# Mutations at the interface between an antibody Fv and HigA

The target was the killer suppression protein HigA from Burkholderiales, or possibly one domain of it: MGLEVAFRSKELRSTCESPAKAKRELGEGAAAALRRYLADLEAAETVAELVEMGLDFENCGSKVGLIRFGLSEGRHLYCEVNHQHVPMSGEAVDWSKVSRLKVIHIGGDL

The starting design was an antibody Fv: VH: QVQLVQSGAEVKKPGASVKVSCKAFGYTFTKYFMHWVRQAPGQGLEWVGWIRIGRGKTNYAQKFQGRVTMTRDTSISTAYMELSRLRSDDTAVYYCARHSMREPHEFIWGQGTMVTVSS VL: DIQMTQSPSSVSASVGDRVTIACRASESILNYLNWYQQRPGKAPQLLIYAASKLESGVPSRFSGSGSGTDFTLTINSLQPEDFATYYCQQYLDYPLTFGGGTKLEIK

The two are predicted to dock like this:
Amino acid sequence: MGLEVAFRSKELRSTCESPAKAKRELGEGAAAALRRYLADLEAAETVAELVEMGLDFENCGSKVGLIRFGLSEGRHLYCEVNHQHVPMSGEAVDWSKVSRLKVIHIGGDL
Amino acid sequence: QVQLVQSGAEVKKPGASVKVSCKAFGYTFTKYFMHWVRQAPGQGLEWVGWIRIGRGKTNYAQKFQGRVTMTRDTSISTAYMELSRLRSDDTAVYYCARHSMREPHEFIWGQGTMVTVSS
Amino acid sequence: DIQMTQSPSSVSASVGDRVTIACRASESILNYLNWYQQRPGKAPQLLIYAASKLESGVPSRFSGSGSGTDFTLTINSLQPEDFATYYCQQYLDYPLTFGGGTKLEIK
Repeated sequence: MGLEVAFRSKELRSTCESPAKAKRELGEGAAAALRRYLADLEAAETVAELVEMGLDFENCGSKVGLIRFGLSEGRHLYCEVNHQHVPMSGEAVDWSKVSRLKVIHIGGDL
Repeated sequence: QVQLVQSGAEVKKPGASVKVSCKAFGYTFTKYFMHWVRQAPGQGLEWVGWIRIGRGKTNYAQKFQGRVTMTRDTSISTAYMELSRLRSDDTAVYYCARHSMREPHEFIWGQGTMVTVSS
Repeated sequence: DIQMTQSPSSVSASVGDRVTIACRASESILNYLNWYQQRPGKAPQLLIYAASKLESGVPSRFSGSGSGTDFTLTINSLQPEDFATYYCQQYLDYPLTFGGGTKLEIK
């Protein structure tokens, strides 16, 4: 079991778990990118491991622990840290202790 | 300088097991996937699965679930693939291949290990 | 699973010829496609990645094109060392899947 990925809604879960639904809702390009990111999340056990293995994400500075992965043409997969308390090292998230993420949005900018 | 060196050819009877090794040189072993891919004589390439070397997590193709075990020993930079309950159609060359998230297209292949299963 | 279909299964050609090999994915893989050359008794060697990008050290007579589901490998002005088997491979999702191969033989 890799990074545990939860979903804010049944709709988001369905989009992530059904390639056909993702294709219908996001188009082929974004659906393919989403599929790749989900495969990479499964392969890692912490978010720090994603960075060590070379997967880029952006911190969304408006909320501690909110990150996003680029899909295509300005669309992103948005995830937030899904721990009772966000692991911190000083003022920054301690990504080596983040093993749970929640998908909160797939689409354009929040 | 990156190199994968695999163990030698094996001849096995149906029902036996085989364990193929893949020793890595020239890179930080724990930062990569190791894939295993096989090729039956005169046939195409078939993915067996991967092991994430760092923590040992595995992902196997459905066809091999329950018969394949992938492991590693990080102290000697060596990955292993064990296939049990061998059948004649498991006769193939088995390759290890290094892979990363950073360069997801790049697979660095070992030289291959021939496994022959015959009665 | 993403199925990769490769055609033709074999081609007879002469030194100096231009050859094209096709690969089709059962669903869009964007440009997540490798092309390999495999000589007898050897591991596959990467030629093209990202559908069209030439691997370092690979002669410029090799080129790749396509995106989505339909891809082509082109070899311009065949050389004796190009007679080998060629495979496409998608690397978008697991299981990793390969085309059935195209054997390029001397006419």

The site was largely helical. On the target, Ala32, Ala39, Ala43 and Met53 offered nonpolar surface, Arg35 and Arg36 positive charge, and Glu42, Glu49, Glu52 and the loop residue Glu45 negative charge. Antibody residues are labelled heavy or light, and numbering is sequential along each chain. All structures and binding effects came from computation rather than measurement.

## Heavy Gly54 to His

Mutating heavy Gly54 to His weakened predicted binding relative to the parent, the best design at that stage. This CDR-H2 glycine had no stable target contact and the variant could not be placed reliably, so the contacts offered no explanation.

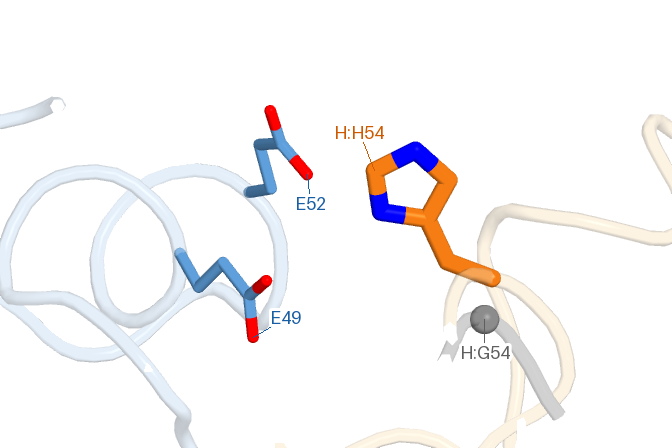
Heavy Gly54 to His, with the old side chain gray, the new one orange, and target Glu49 and Glu52 blue. Dashes in these pictures mark polar contacts in a single prediction; some don't hold up in repeat predictions, and the text doesn't count them.

## Light Tyr94 to Ile

Predicted affinity was lower with light Tyr94 to Ile. The CDR-L3 tyrosine had rested against target Ala39, whereas the variant's position was uncertain. A broad ring may cover a small alanine better than a branched side chain does.

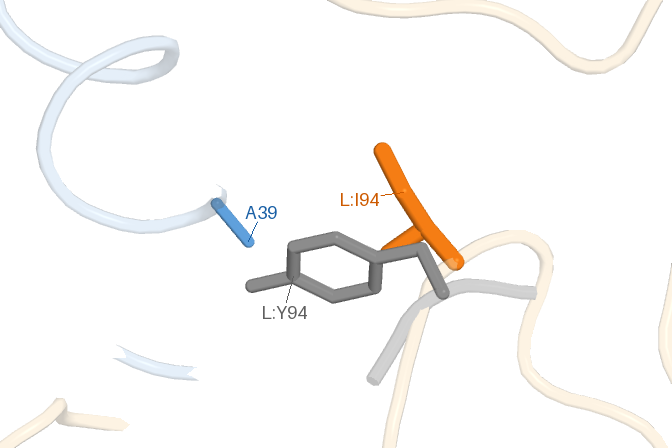
Light Tyr94 to Ile, with target Ala39.

## Heavy Met101 to Val

Heavy Met101 to Val gave weaker predicted binding. In CDR-H3, methionine had reached target Asp40, Leu50 and Met53. No dependable complex emerged with valine, which was perhaps too short for this surface.

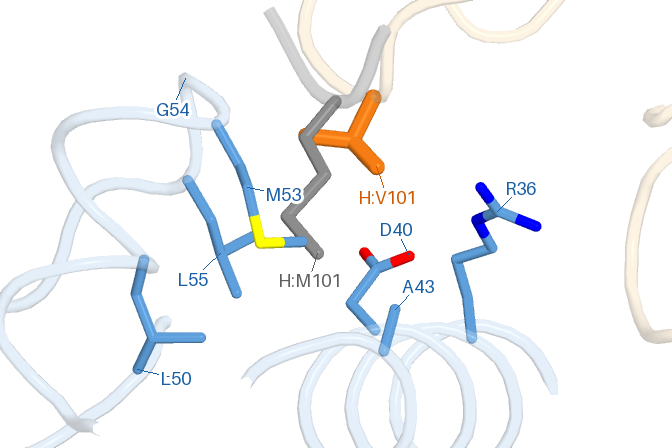
Heavy Met101 to Val, with target residues including Asp40, Leu50 and Met53.

## Heavy Lys57 to Glu

Changing heavy Lys57 to Glu lowered predicted affinity. The CDR-H2 lysine had hydrogen-bonded to the backbone of target Glu42. The variant's contacts were unresolved, but a carboxylate cannot donate such a bond and may have been repelled by the target's glutamates.

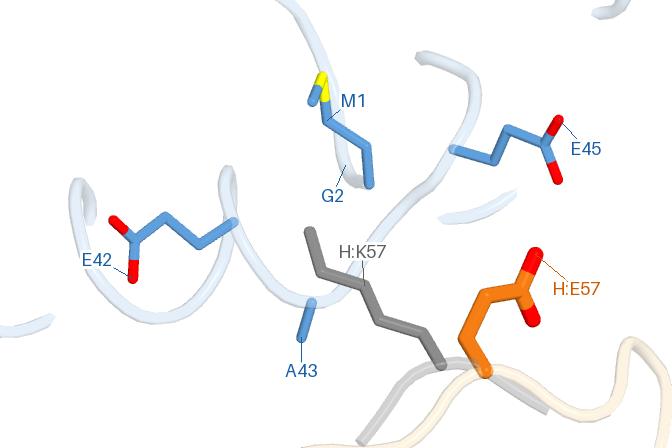
Heavy Lys57 to Glu, with target residues including Glu42 and Glu45.

## Light Tyr91 to Gly

Light Tyr91 to Gly strengthened predicted binding, and this variant became the parent. The CDR-L3 tyrosine had lacked a consistent partner, whereas the glycine backbone hydrogen-bonded to target Arg36, as did that of light Leu92. Removing the ring possibly let the loop approach the arginine.

Elsewhere, heavy Asn59 gained a hydrogen bond to target Glu42. Heavy Phe33 and Arg52 lost their packing against target Met53, and heavy Arg55 its salt bridge to target Glu49.

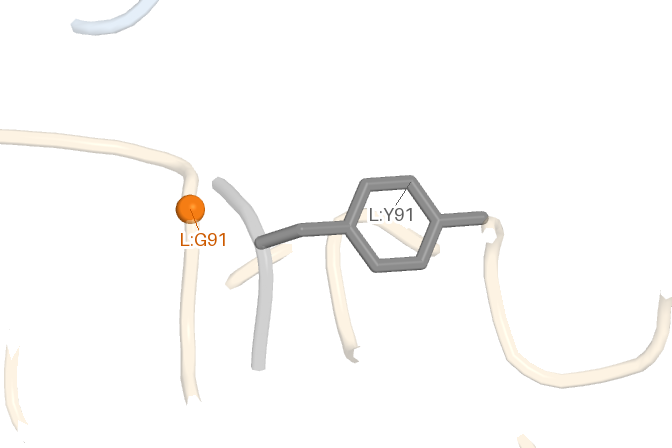
Light Tyr91 to Gly, with no target residue near enough to draw.

## Heavy Asn59 to Gly and light Leu30 to Val

Together, heavy Asn59 to Gly and light Leu30 to Val made predicted binding much weaker. The pair removed the CDR-H2 amide that bonded to target Glu42 and shortened a CDR-L1 side chain lying against target Ala32 and Ala33. The variant had no reliable placement, and either mutation could have been responsible.

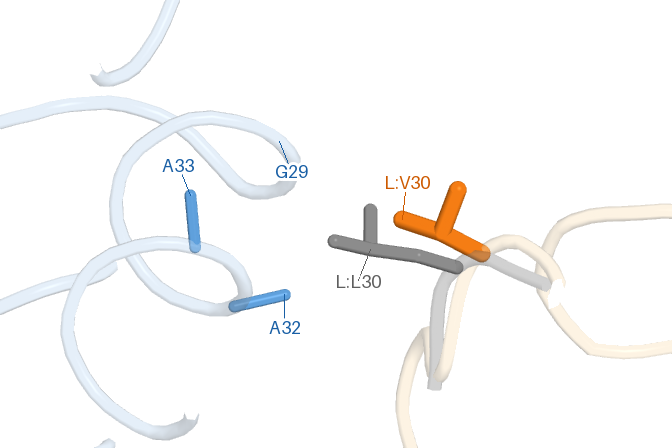
Light Leu30 to Val, overlaid on the parent's pose, with target Gly29, Ala32 and Ala33.

## Heavy Arg55 to Leu

With heavy Arg55 to Leu, predicted affinity was lower. The CDR-H2 arginine had packed against target Glu45 and formed a salt bridge with it. Losing that charge pairing plausibly mattered in this parent, although leucine's contacts could not be established.

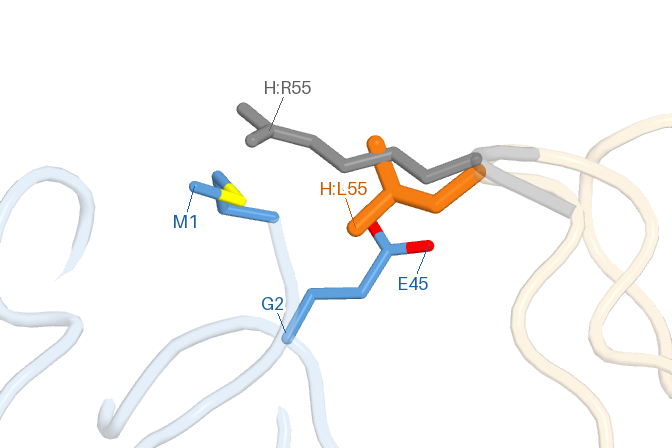
Heavy Arg55 to Leu, with target Met1, Gly2 and Glu45.

## Light Gly91 to Gln

Light Gly91 to Gln gave higher predicted affinity and was carried forward. Both residues bonded to target Arg36 through the backbone, so the contacts did not explain the gain. Glutamine, being less flexible in its backbone, may have steadied the loop.

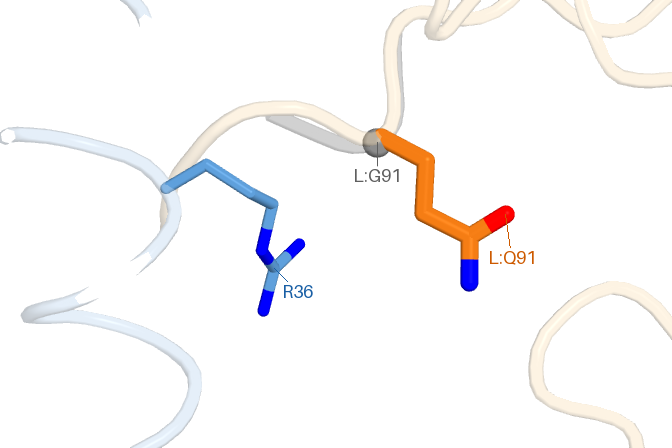
Light Gly91 to Gln, with target Arg36.

## Heavy Asn59 to Ser and Pro104 to Leu

Predicted binding was weaker when heavy Asn59 to Ser was combined with heavy Pro104 to Leu. Serine lost the hydrogen bond to target Glu42, probably for lack of reach. In CDR-H3, proline had only grazed target Met53, and leucine merely brushed target Asp40. Heavy Arg102 gained a backbone hydrogen bond with target Glu52, and light Leu30 met target Gly29, but these did not compensate. Neither mutation was tested separately.

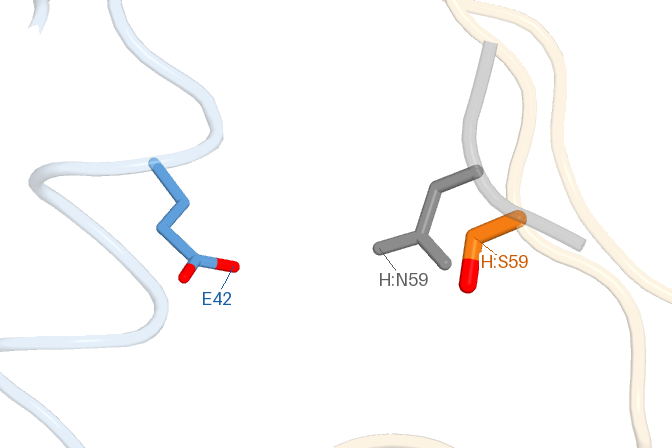
Heavy Asn59 to Ser, with target Glu42.

## Heavy Arg52 to Lys

Heavy Arg52 to Lys produced far lower predicted affinity. This CDR-H2 arginine had hydrogen-bonded to the backbone of target Ala43, lain against Glu45 and formed a salt bridge with Glu49. Lysine kept the charge yet yielded no convincing complex, suggesting that the broad guanidinium group was needed to engage these partners together.

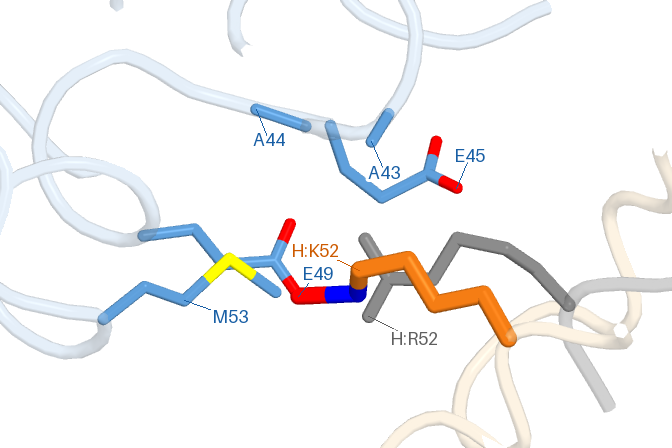
Heavy Arg52 to Lys, with target residues including Ala43, Glu45 and Glu49.

## Light Leu30 to Asn and Asp93 to Arg

The variant carrying light Leu30 to Asn and light Asp93 to Arg had much weaker predicted binding. Leucine had covered target Ala32 and Ala33, while the CDR-L3 aspartate had packed and formed a salt bridge with target Arg35. The new arrangement was uncertain, but a polar amide on the alanines and a positive charge facing arginine were both plausible liabilities.

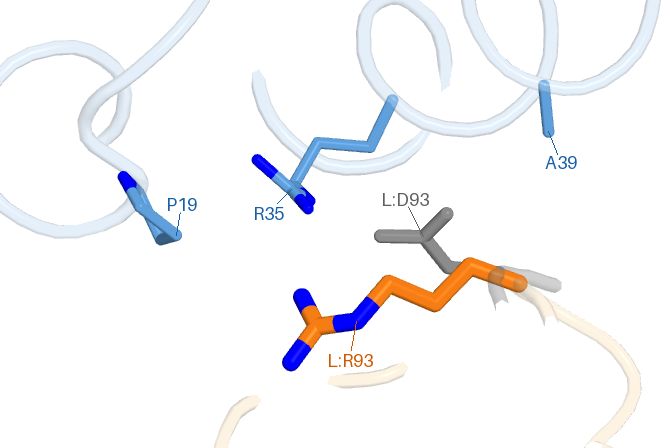
Light Asp93 to Arg, with target Pro19, Arg35 and Ala39.

## Heavy Arg52 to Tyr and light Tyr94 to Thr

Pairing heavy Arg52 to Tyr with light Tyr94 to Thr lowered predicted affinity sharply. No trustworthy placement was found. Tyrosine could not reproduce arginine's salt bridge to target Glu49, and threonine offered less surface to target Ala39, so both mutations may have contributed.

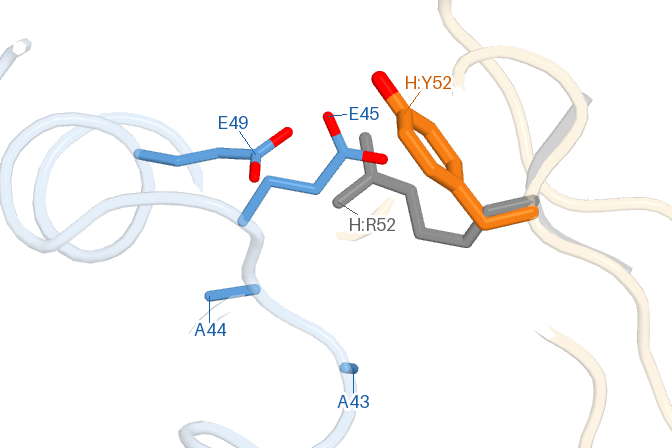
Heavy Arg52 to Tyr, overlaid on the parent's pose, with target Ala43, Ala44, Glu45 and Glu49.

## Light Gln91 to Phe

Light Gln91 to Phe weakened predicted binding. The backbone bond to target Arg36 survived, but the antibody shifted. Heavy Phe33 and Arg52 regained target Met53 and heavy Arg55 met target Glu49, while packing was lost between heavy Met101 and target Glu49 and between light Leu92 and target Arg36. Since tyrosine had also fared poorly here, an aromatic ring seemed to impose a less favorable fit.

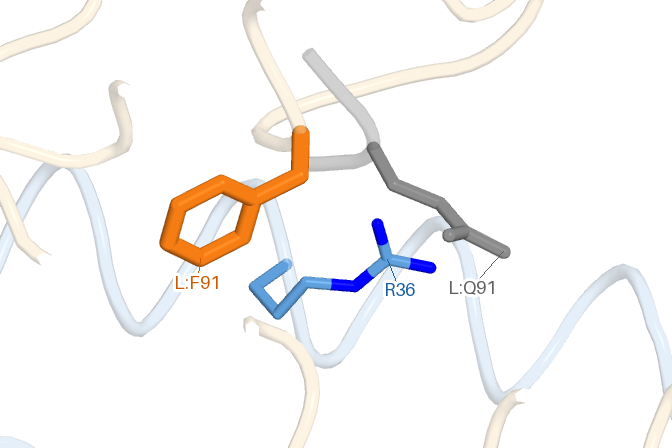
Light Gln91 to Phe, with target Arg36.

## Heavy Gly54 to His and Met101 to Leu

Heavy Gly54 to His with heavy Met101 to Leu gave stronger predicted binding, and both were retained. Where glycine had made no lasting contact, histidine hydrogen-bonded to target Glu45 and packed against it. Methionine had been touching target Glu49 and Met53, and leucine kept only the latter. Heavy Arg52 added a salt bridge to target Glu45, and heavy Lys57 reached target Met1.

Histidine alone had been unfavorable in the starting design. Its effect may have depended on the leucine or on light Gln91, and the gain could not be assigned to either new mutation.

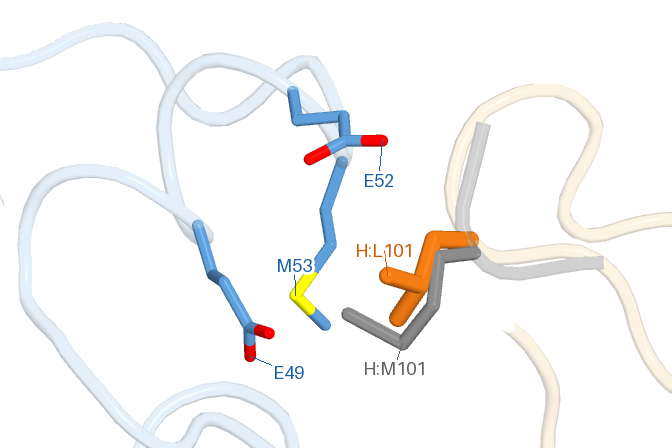
Heavy Met101 to Leu, with target Glu49, Glu52 and Met53.

## Heavy Arg52 to Lys and Arg102 to Lys

Combining heavy Arg52 to Lys with heavy Arg102 to Lys left predicted affinity far lower. Heavy Lys52 kept the salt bridge to target Glu49 but lost Ala43 and Glu45. In CDR-H3, Arg102 had packed and formed a salt bridge with target Glu52, which lysine scarcely reached. Heavy His54 also stopped packing against target Glu45, and heavy Lys57 against target Met1. Charge alone again appeared insufficient.

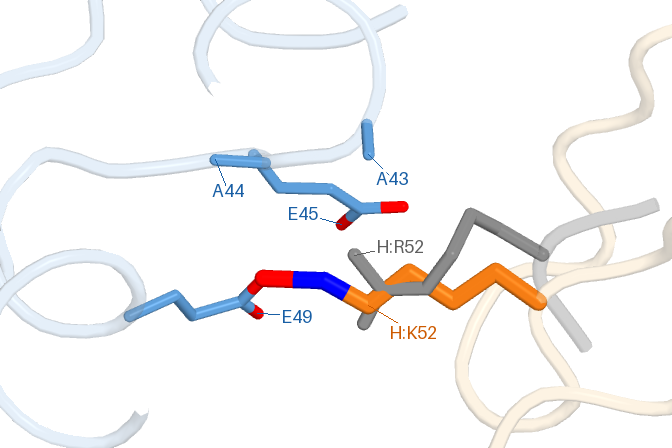
Heavy Arg52 to Lys, with target Ala43, Ala44, Glu45 and Glu49.

## Heavy Arg55 to Leu and Arg102 to Lys

With heavy Arg55 to Leu and heavy Arg102 to Lys, predicted binding was essentially unchanged, and the parent was kept. Leucine lost contact with target Met1 and the salt bridge to target Glu45, but still packed against that glutamate and bonded to it through the backbone. Lysine again gave up the salt bridge to target Glu52 for a marginal contact.

The added contacts from heavy Arg52 and His54 to target Glu45 may have made heavy Arg55 more dispensable than before. The result also suggested that heavy Lys52 caused most of the preceding variant's loss.

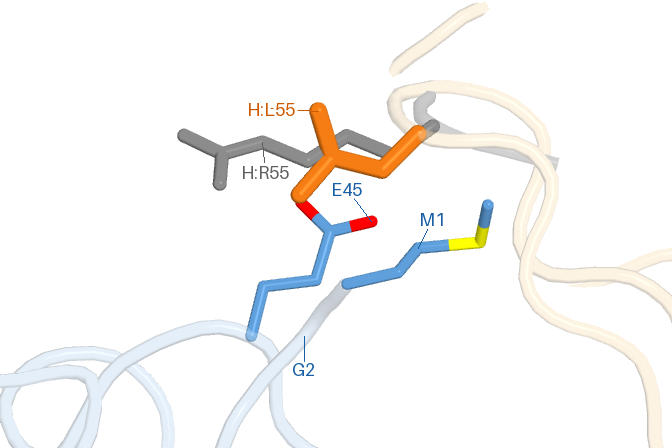
Heavy Arg55 to Leu, with target Met1, Gly2 and Glu45.

## The resulting design and its interface

The best design carried light Tyr91 to Gln, heavy Gly54 to His and heavy Met101 to Leu. Its interface was modelled with confidence, and its predicted binding was far stronger than at the start.

Its sequence was: VH: QVQLVQSGAEVKKPGASVKVSCKAFGYTFTKYFMHWVRQAPGQGLEWVGWIRIHRGKTNYAQKFQGRVTMTRDTSISTAYMELSRLRSDDTAVYYCARHSLREPHEFIWGQGTMVTVSS VL: DIQMTQSPSSVSASVGDRVTIACRASESILNYLNWYQQRPGKAPQLLIYAASKLESGVPSRFSGSGSGTDFTLTINSLQPEDFATYYCQQQLDYPLTFGGGTKLEIK

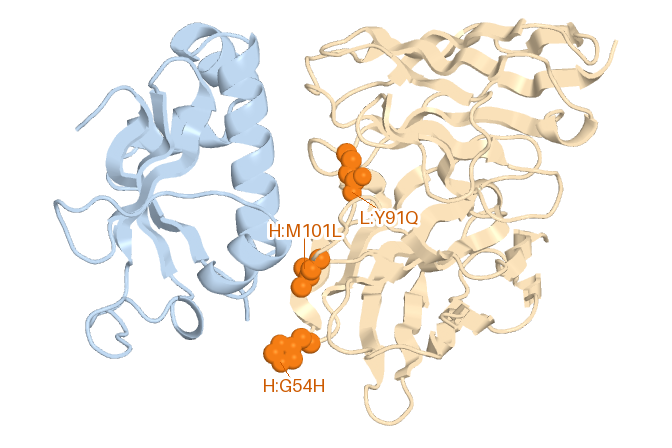
The final complex, with the target pale blue, the antibody pale orange and the side chains that differ from the start as orange spheres.

The predictions favored a heavy chain presenting positive charge and hydrogen-bond donors to target Glu42, Glu45 and Glu49. Heavy Arg52 was the clearest requirement, supported by Lys57 and probably Asn59, while Arg55 seemed replaceable only in the final background. Heavy His54 and Leu101 were favored as a pair, the leucine supplying nonpolar contact with target Met53.

On the light chain, the predictions favored Gln91 and Leu92 bonding through their backbones to target Arg36, and Tyr94 covering target Ala39. Paired mutations also pointed, less firmly, to nonpolar light Leu30 at target Ala32 and acidic light Asp93 at target Arg35. The choices to avoid, by these predictions, were an aromatic ring at light 91, a smaller branched residue at light 94 or heavy 101, a reversed charge at heavy 57 or probably light 93, and even the conservative replacement of heavy Arg52 with lysine.